Editing a minibinder against an Activator of Hsp90 ATPase-like protein

The surface covered by the binder had two parts: strands bearing the charged target residues R6, D7 and R88, and a largely nonpolar stretch of helix presenting G104, P105, L108 and A112. It belonged to an Activator of Hsp90 ATPase-like protein from Solirubrobacter, of which the sequence here may be a single domain. All structures and effects on binding below were computed, not measured.

Target sequence: MPVVNRDVVLPCDRERAWELITEPAELEEWFGEAVEFEAAEDAPLRVRDGDQTREGVVEEVTEGERIVFRWGDSRVEWRLEDAVSGTRFLVTEHRYARDTVTWGPKLLALSAASALCLA

Starting minibinder, 67 residues: MSELEELKRRALEKAREQDPDFAKLIDENEVEFEFESFPSPINGGIALLAYIKAGGKERTVILYFPP

Predicted structure:
Amino acid sequence: MPVVNRDVVLPCDRERAWELITEPAELEEWFGEAVEFEAAEDAPLRVRDGDQTREGVVEEVTEGERIVFRWGDSRVEWRLEDAVSGTRFLVTEHRYARDTVTWGPKLLALSAASALCLA
Amino acid sequence: MSELEELKRRALEKAREQDPDFAKLIDENEVEFEFESFPSPINGGIALLAYIKAGGKERTVILYFPP
Repeated sequence: MPVVNRDVVLPCDRERAWELITEPAELEEWFGEAVEFEAAEDAPLRVRDGDQTREGVVEEVTEGERIVFRWGDSRVEWRLEDAVSGTRFLVTEHRYARDTVTWGPKLLALSAASALCLA
Repeated sequence: MSELEELKRRALEKAREQDPDFAKLIDENEVEFEFESFPSPINGGIALLAYIKAGGKERTVILYFPP
């Protein structure tokens, strides 16, 4: 069963990083389109990712630290950790099907969004 | 020094700055690299994602290059 691990350090504090990975408007900047998402156990989620619409459910939430969800045939864990110059965002994906999410472009977009400070 | 070796050196420098514990793994283990490049979202050039493996851990750094 393939496992994908990726990470990136975001140049923002943990509170801002949490907003970026939990608020639908922020998720639409990097994660997918037409985002329906709530950081709460058993909440449904729906995301358009390229030509695919993926639906799933949030399984676990530890505010400011960790989210686990299922979507399609994958189980995904997002974690935040402190880093020297910001907040590290980590993705672990357990894939049960051959469809793959390409995390590189998403992490690049997330990093860019985190560098945009709203004054 | 080749352009590839310079890119590896820059990637390691950034990885060390971001994660002192990973810096120790870089020092004590063999290091493997993988690179992906994309159009940069911030400056019109390219963004290089460097995936660095050392000591059973993997870290990603992003290097930005102007057009």

The binder's third strand ran alongside target D7, and side chains from all three of its strands met the target helix. Each step edited the baseline, meaning the best design so far, and was judged against it. Edits always refer to the binder.

Step 1, E58D, was predicted to improve binding. In the third strand, glutamate had formed a salt bridge with target R6, whereas the shorter aspartate lay against target N5 and hydrogen-bonded to it. Elsewhere, binder Q18 gained a backbone hydrogen bond to target R88, and binder I62 lost contact with target V8. The shorter reach may have suited the spacing of the strands. E58D entered the baseline.

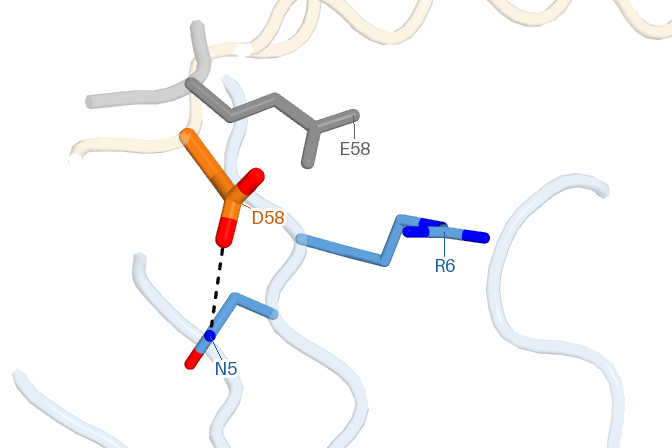
E58D beside target N5 and R6, with the old side chain gray, the new one orange and target residues blue. The close-ups each come from a single predicted structure, whose polar contacts are dashed; only those that persist from model to model count as bonds in the text.

Step 2 combined E36K and A47L, and predicted binding was greatly reduced. Binder E36, in the first strand, had only grazed target G104, while A47, in the second, had rested on target L108. The variant could not be placed reliably on the target. Leucine may have crowded the helix, but the charge reversal could also have mattered. Both edits were dropped.

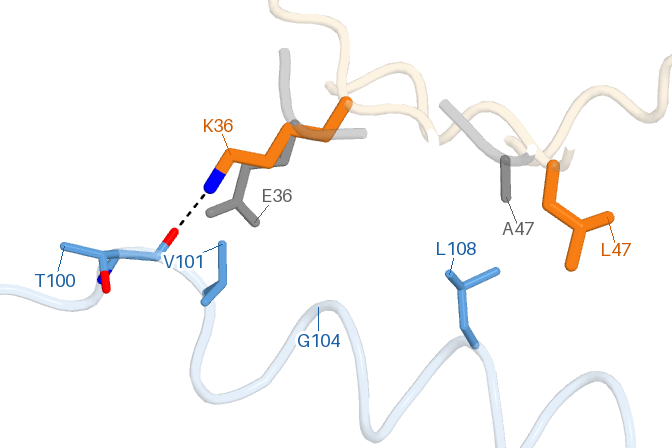
A47L and E36K with target T100, V101, G104 and L108.

With F38I in step 3, predicted binding was essentially unchanged. Isoleucine preserved this first-strand position's contacts with target P105 and L108 but not G104, and binder L49 lost contact with L108. A smaller hydrophobic group seemed adequate without offering any gain, so the baseline kept F38.

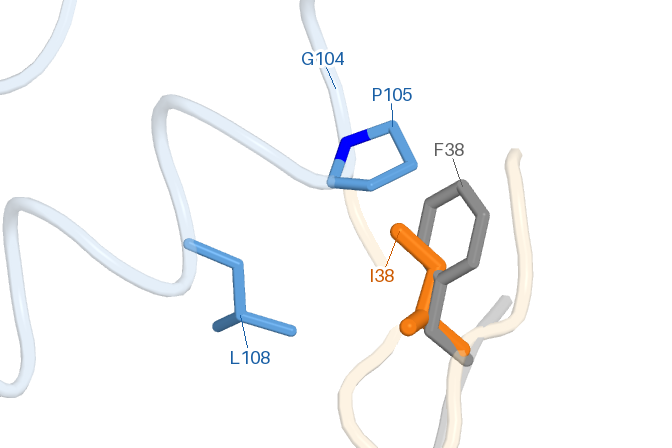
F38I with target G104, P105 and L108.

The Y51W variant of step 4 was predicted to bind far worse. Both the old and the new ring, on the second strand, lay against target R6, so the contacts did not explain the loss. Tyrosine stayed.

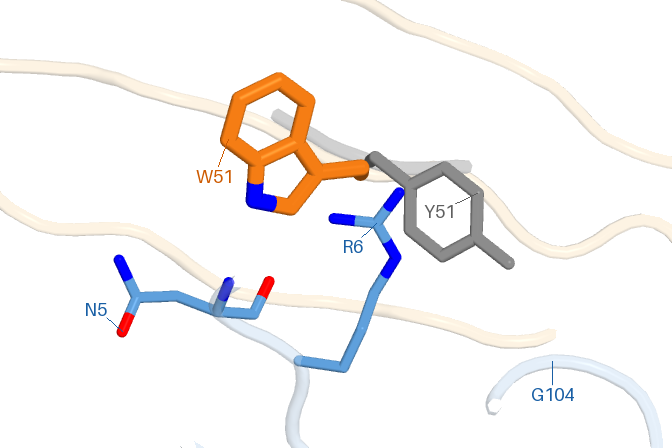
Y51W with target N5, R6 and G104.

In step 5, E36M was predicted to diminish binding. Glutamate's marginal contact with target G104 gave way to no lasting contact, and binder D58 lost its hold on target N5. The cost may therefore have been indirect, through a shift in how the binder sat. The edit was discarded.

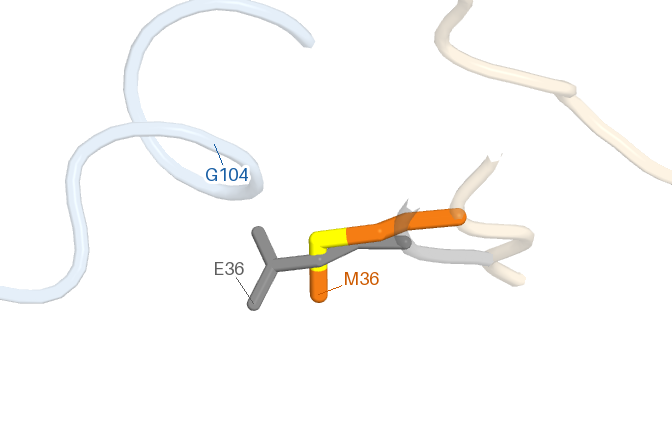
E36M near target G104.

Step 6 tried L49N, which was predicted to destabilize the complex. From the second strand, leucine had covered target G104 and L108. Asparagine instead hydrogen-bonded to the G104 backbone, and binder Q18 lost its bond to target R88. The new polar contact apparently did not repay the lost hydrophobic packing, and L49 remained.

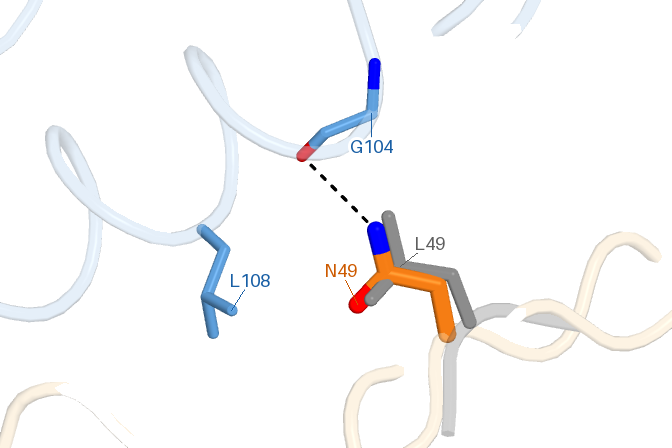
L49N with target G104 and L108.

Step 7 paired two loop edits, D19Q and P41L, and the result was predicted to bind much worse. At binder position 19, a salt bridge with target R88 became a hydrogen bond, with added contact to target V9. Leucine at 41 still touched target A112 but met A109 in place of L108. Binder Y64 also left L108, and binder Q18 and D58 lost hydrogen bonds. Either edit could have been responsible, and neither was kept.

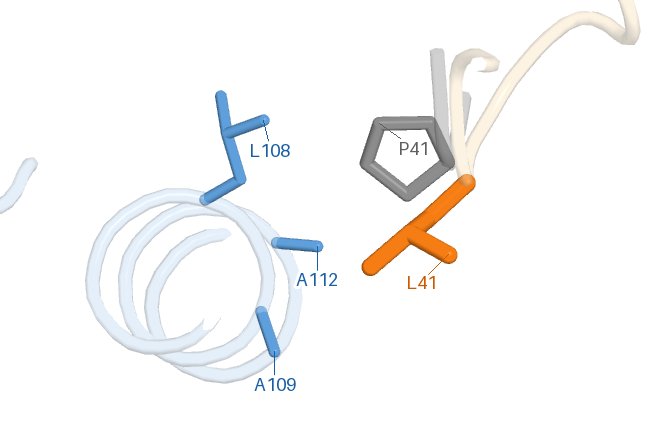
P41L with target L108, A109 and A112.

After L49I and T60R in step 8, predicted binding was sharply reduced. Binder L49 had lain on the target helix, and T60, in the third strand, had hydrogen-bonded to target D7 through both backbone and side chain. No dependable arrangement of the new complex emerged. Arginine near an aspartate can look attractive, but it may not have fitted between closely paired strands, although its effect was not separated from that of L49I. The baseline stood.

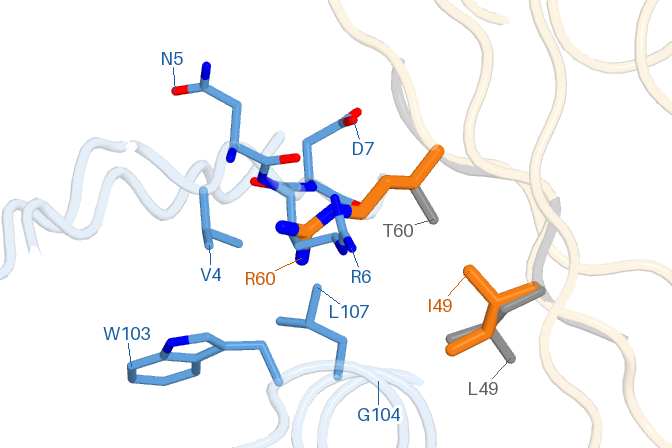
T60R and L49I, laid onto the earlier design's pose, with target residues including R6, D7, G104 and L107.

Step 9, F38W, was predicted to boost binding. The larger ring stayed on target P105 and L108 and reached T102 in place of G104, although binder Y64 lost contact with L108. Since isoleucine had merely matched phenylalanine, the benefit plausibly came from the broader face of the indole. W38 joined D58 in the baseline.

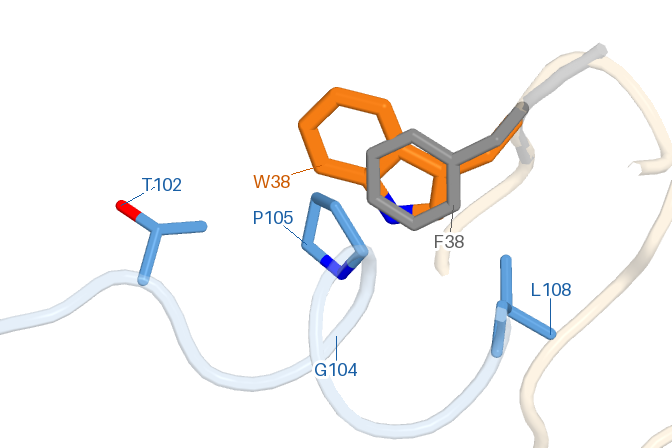
F38W with target T102, G104, P105 and L108.

T60L, in step 10, was predicted to destabilize the complex severely. Leucine retained the backbone hydrogen bond to target D7 and touched target L107, but lacked the hydroxyl through which threonine had also bonded to D7. Binder Q18 and D58 lost hydrogen bonds too. This suggested that the hydroxyl helped hold the strands in register, and T60 was retained.

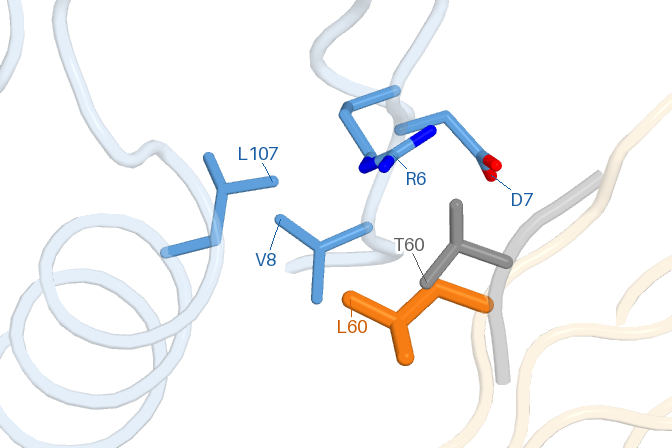
T60L with target R6, D7, V8 and L107.

Step 11 brought Q18I and R59T, which together were predicted to diminish binding greatly. In the binder's first helix, position 18 exchanged its contacts with target V9 and R88 for a backbone hydrogen bond to target S85. In the third strand, threonine removed a positive charge close to R88, but also most of the packing that arginine had supplied there. Binder D58 came away from target N5, and a new salt bridge from binder E36 to target R6 evidently did not compensate. The pair was set aside.

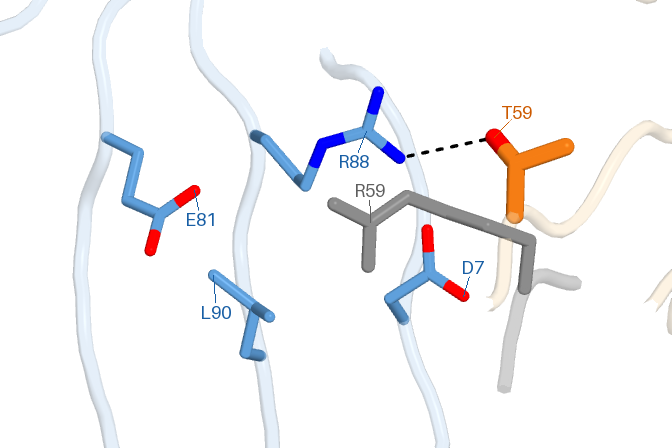
R59T with target D7, E81, R88 and L90.

The step 12 variant, carrying Q18L and I62F, was predicted to bind better. Binder L18 preserved the contact with target V9 and the backbone bond to R88. In the third strand, I62 had touched only target L108, whereas phenylalanine reached V8, L107, L108 and S111, and binder Y64 returned to L108. Filling the space between target strand and helix was a likely source of the gain, though neither edit was tested alone. Both were carried forward.

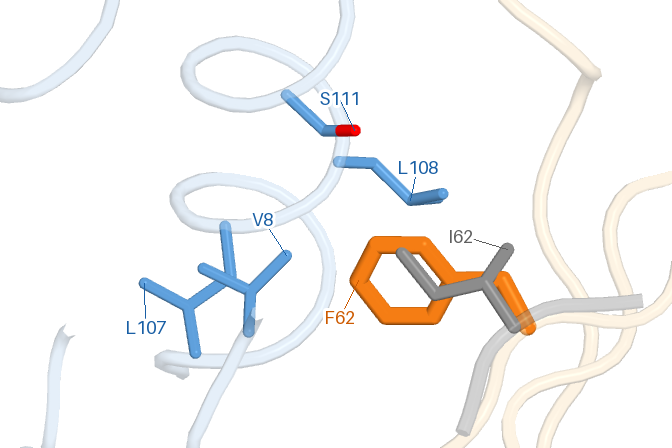
I62F with target V8, L107, L108 and S111.

Step 13, I26L with Y64I, left predicted binding about the same. Position 26, in the binder's second helix, had no persistent target contact with either residue. Isoleucine at 64, in the third strand, only brushed target L108, and binder L49 also lost that contact. The tyrosine's packing thus seemed dispensable, but the baseline was left as it was.

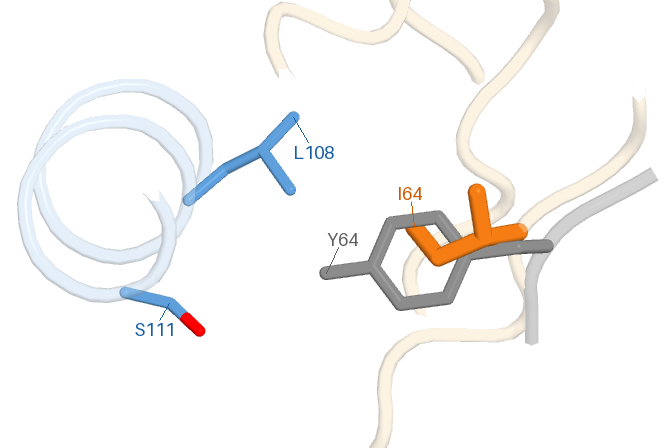
Y64I with target L108 and S111.

In step 14, F22Y and E36Q were predicted to stabilize the complex. Position 22, in the binder's second helix, made no regular contact with the target before or after. Binder Q36 hydrogen-bonded to the backbone of target V101 and lay against V101 and P105, while binder L49 gained target P105 and binder Y51 gained target G104. Unlike glutamate or methionine, glutamine offers a neutral group that can donate a hydrogen bond, which may explain the result, though F22Y could have contributed. Both entered the baseline.

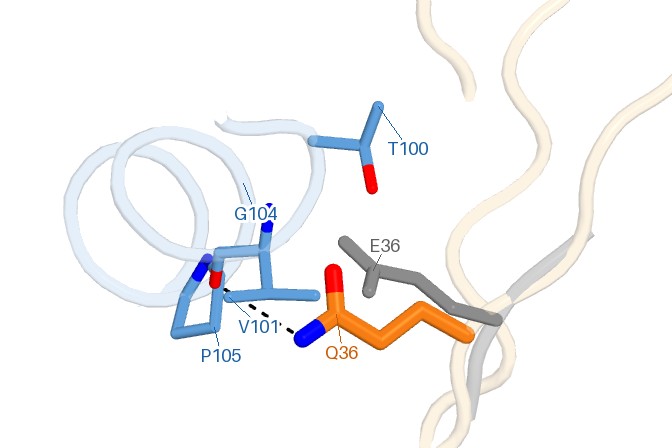
E36Q with target T100, V101, G104 and P105.

With T60N in step 15, the design was predicted to bind far worse. Threonine had been packed against target D7 and bonded to its backbone, and the variant had no trustworthy placement. Polarity alone was apparently insufficient, perhaps because asparagine lacks threonine's strand-favoring branched shape. T60 stayed.

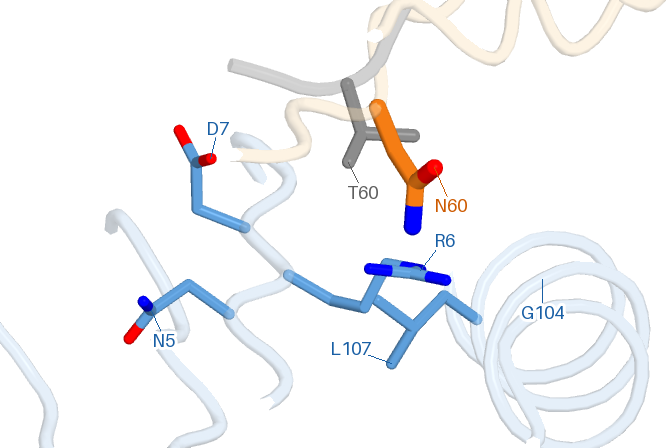
T60N with target N5, R6, D7, G104 and L107.

Step 16 combined L49I and F62V, and predicted binding was much reduced. Binder I49 held target G104 and L108 but lost P105, and V62 retained only L108. Binder Q36, Y51 and Y64 also lost packing against the target helix. Valine was probably too small for the space the ring had filled, but L49I was never tried alone and may have shared the cost. Neither edit was adopted.

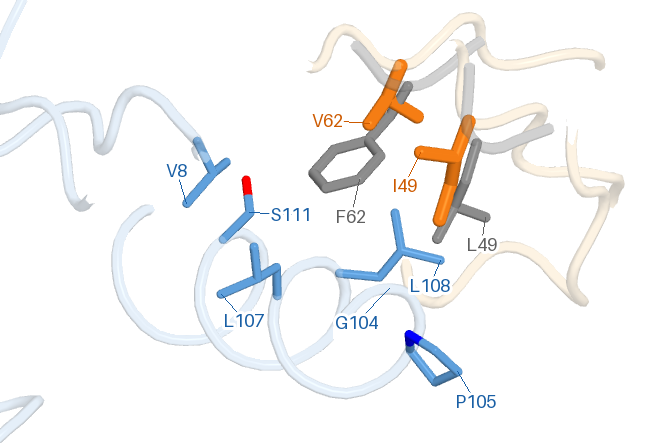
F62V and L49I with target V8, G104, P105, L107, L108 and S111.

The best design overall came from step 14. It carried Q18L, F22Y, E36Q, F38W, E58D and I62F, and was predicted to bind far better than the starting design, with a confidently modelled interface.

Final sequence: MSELEELKRRALEKARELDPDYAKLIDENEVEFEFQSWPSPINGGIALLAYIKAGGKDRTVFLYFPP

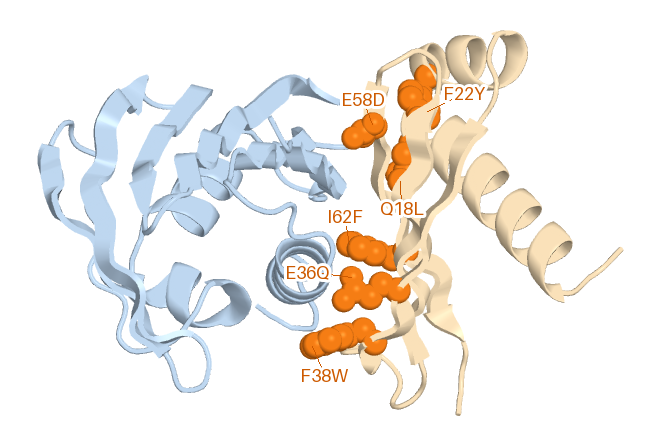
The whole final complex, with the target pale blue, the binder pale orange and side chains that differ from the start as orange spheres.

Against the target helix, the predictions favored broad hydrophobic cover around P105 and L108: tryptophan at binder position 38, leucine at 49, and phenylalanine at 62 reaching across to target V8. Along the target strands they favored specific polar partners, above all threonine at binder position 60 against D7, with aspartate at 58 against N5. The best design also placed binder Q36 by the backbone of target V101, binder Y51 on target R6, and binder L18, D19 and R59 around target R88.

The predictions argued against leucine or asparagine at binder position 60, asparagine at 49, tryptophan at 51 and methionine at 36. Less certainly, because those edits came in pairs, they disfavored added bulk at 41 or 47, a small residue at 62, and removal of the charged side chains beside target R88.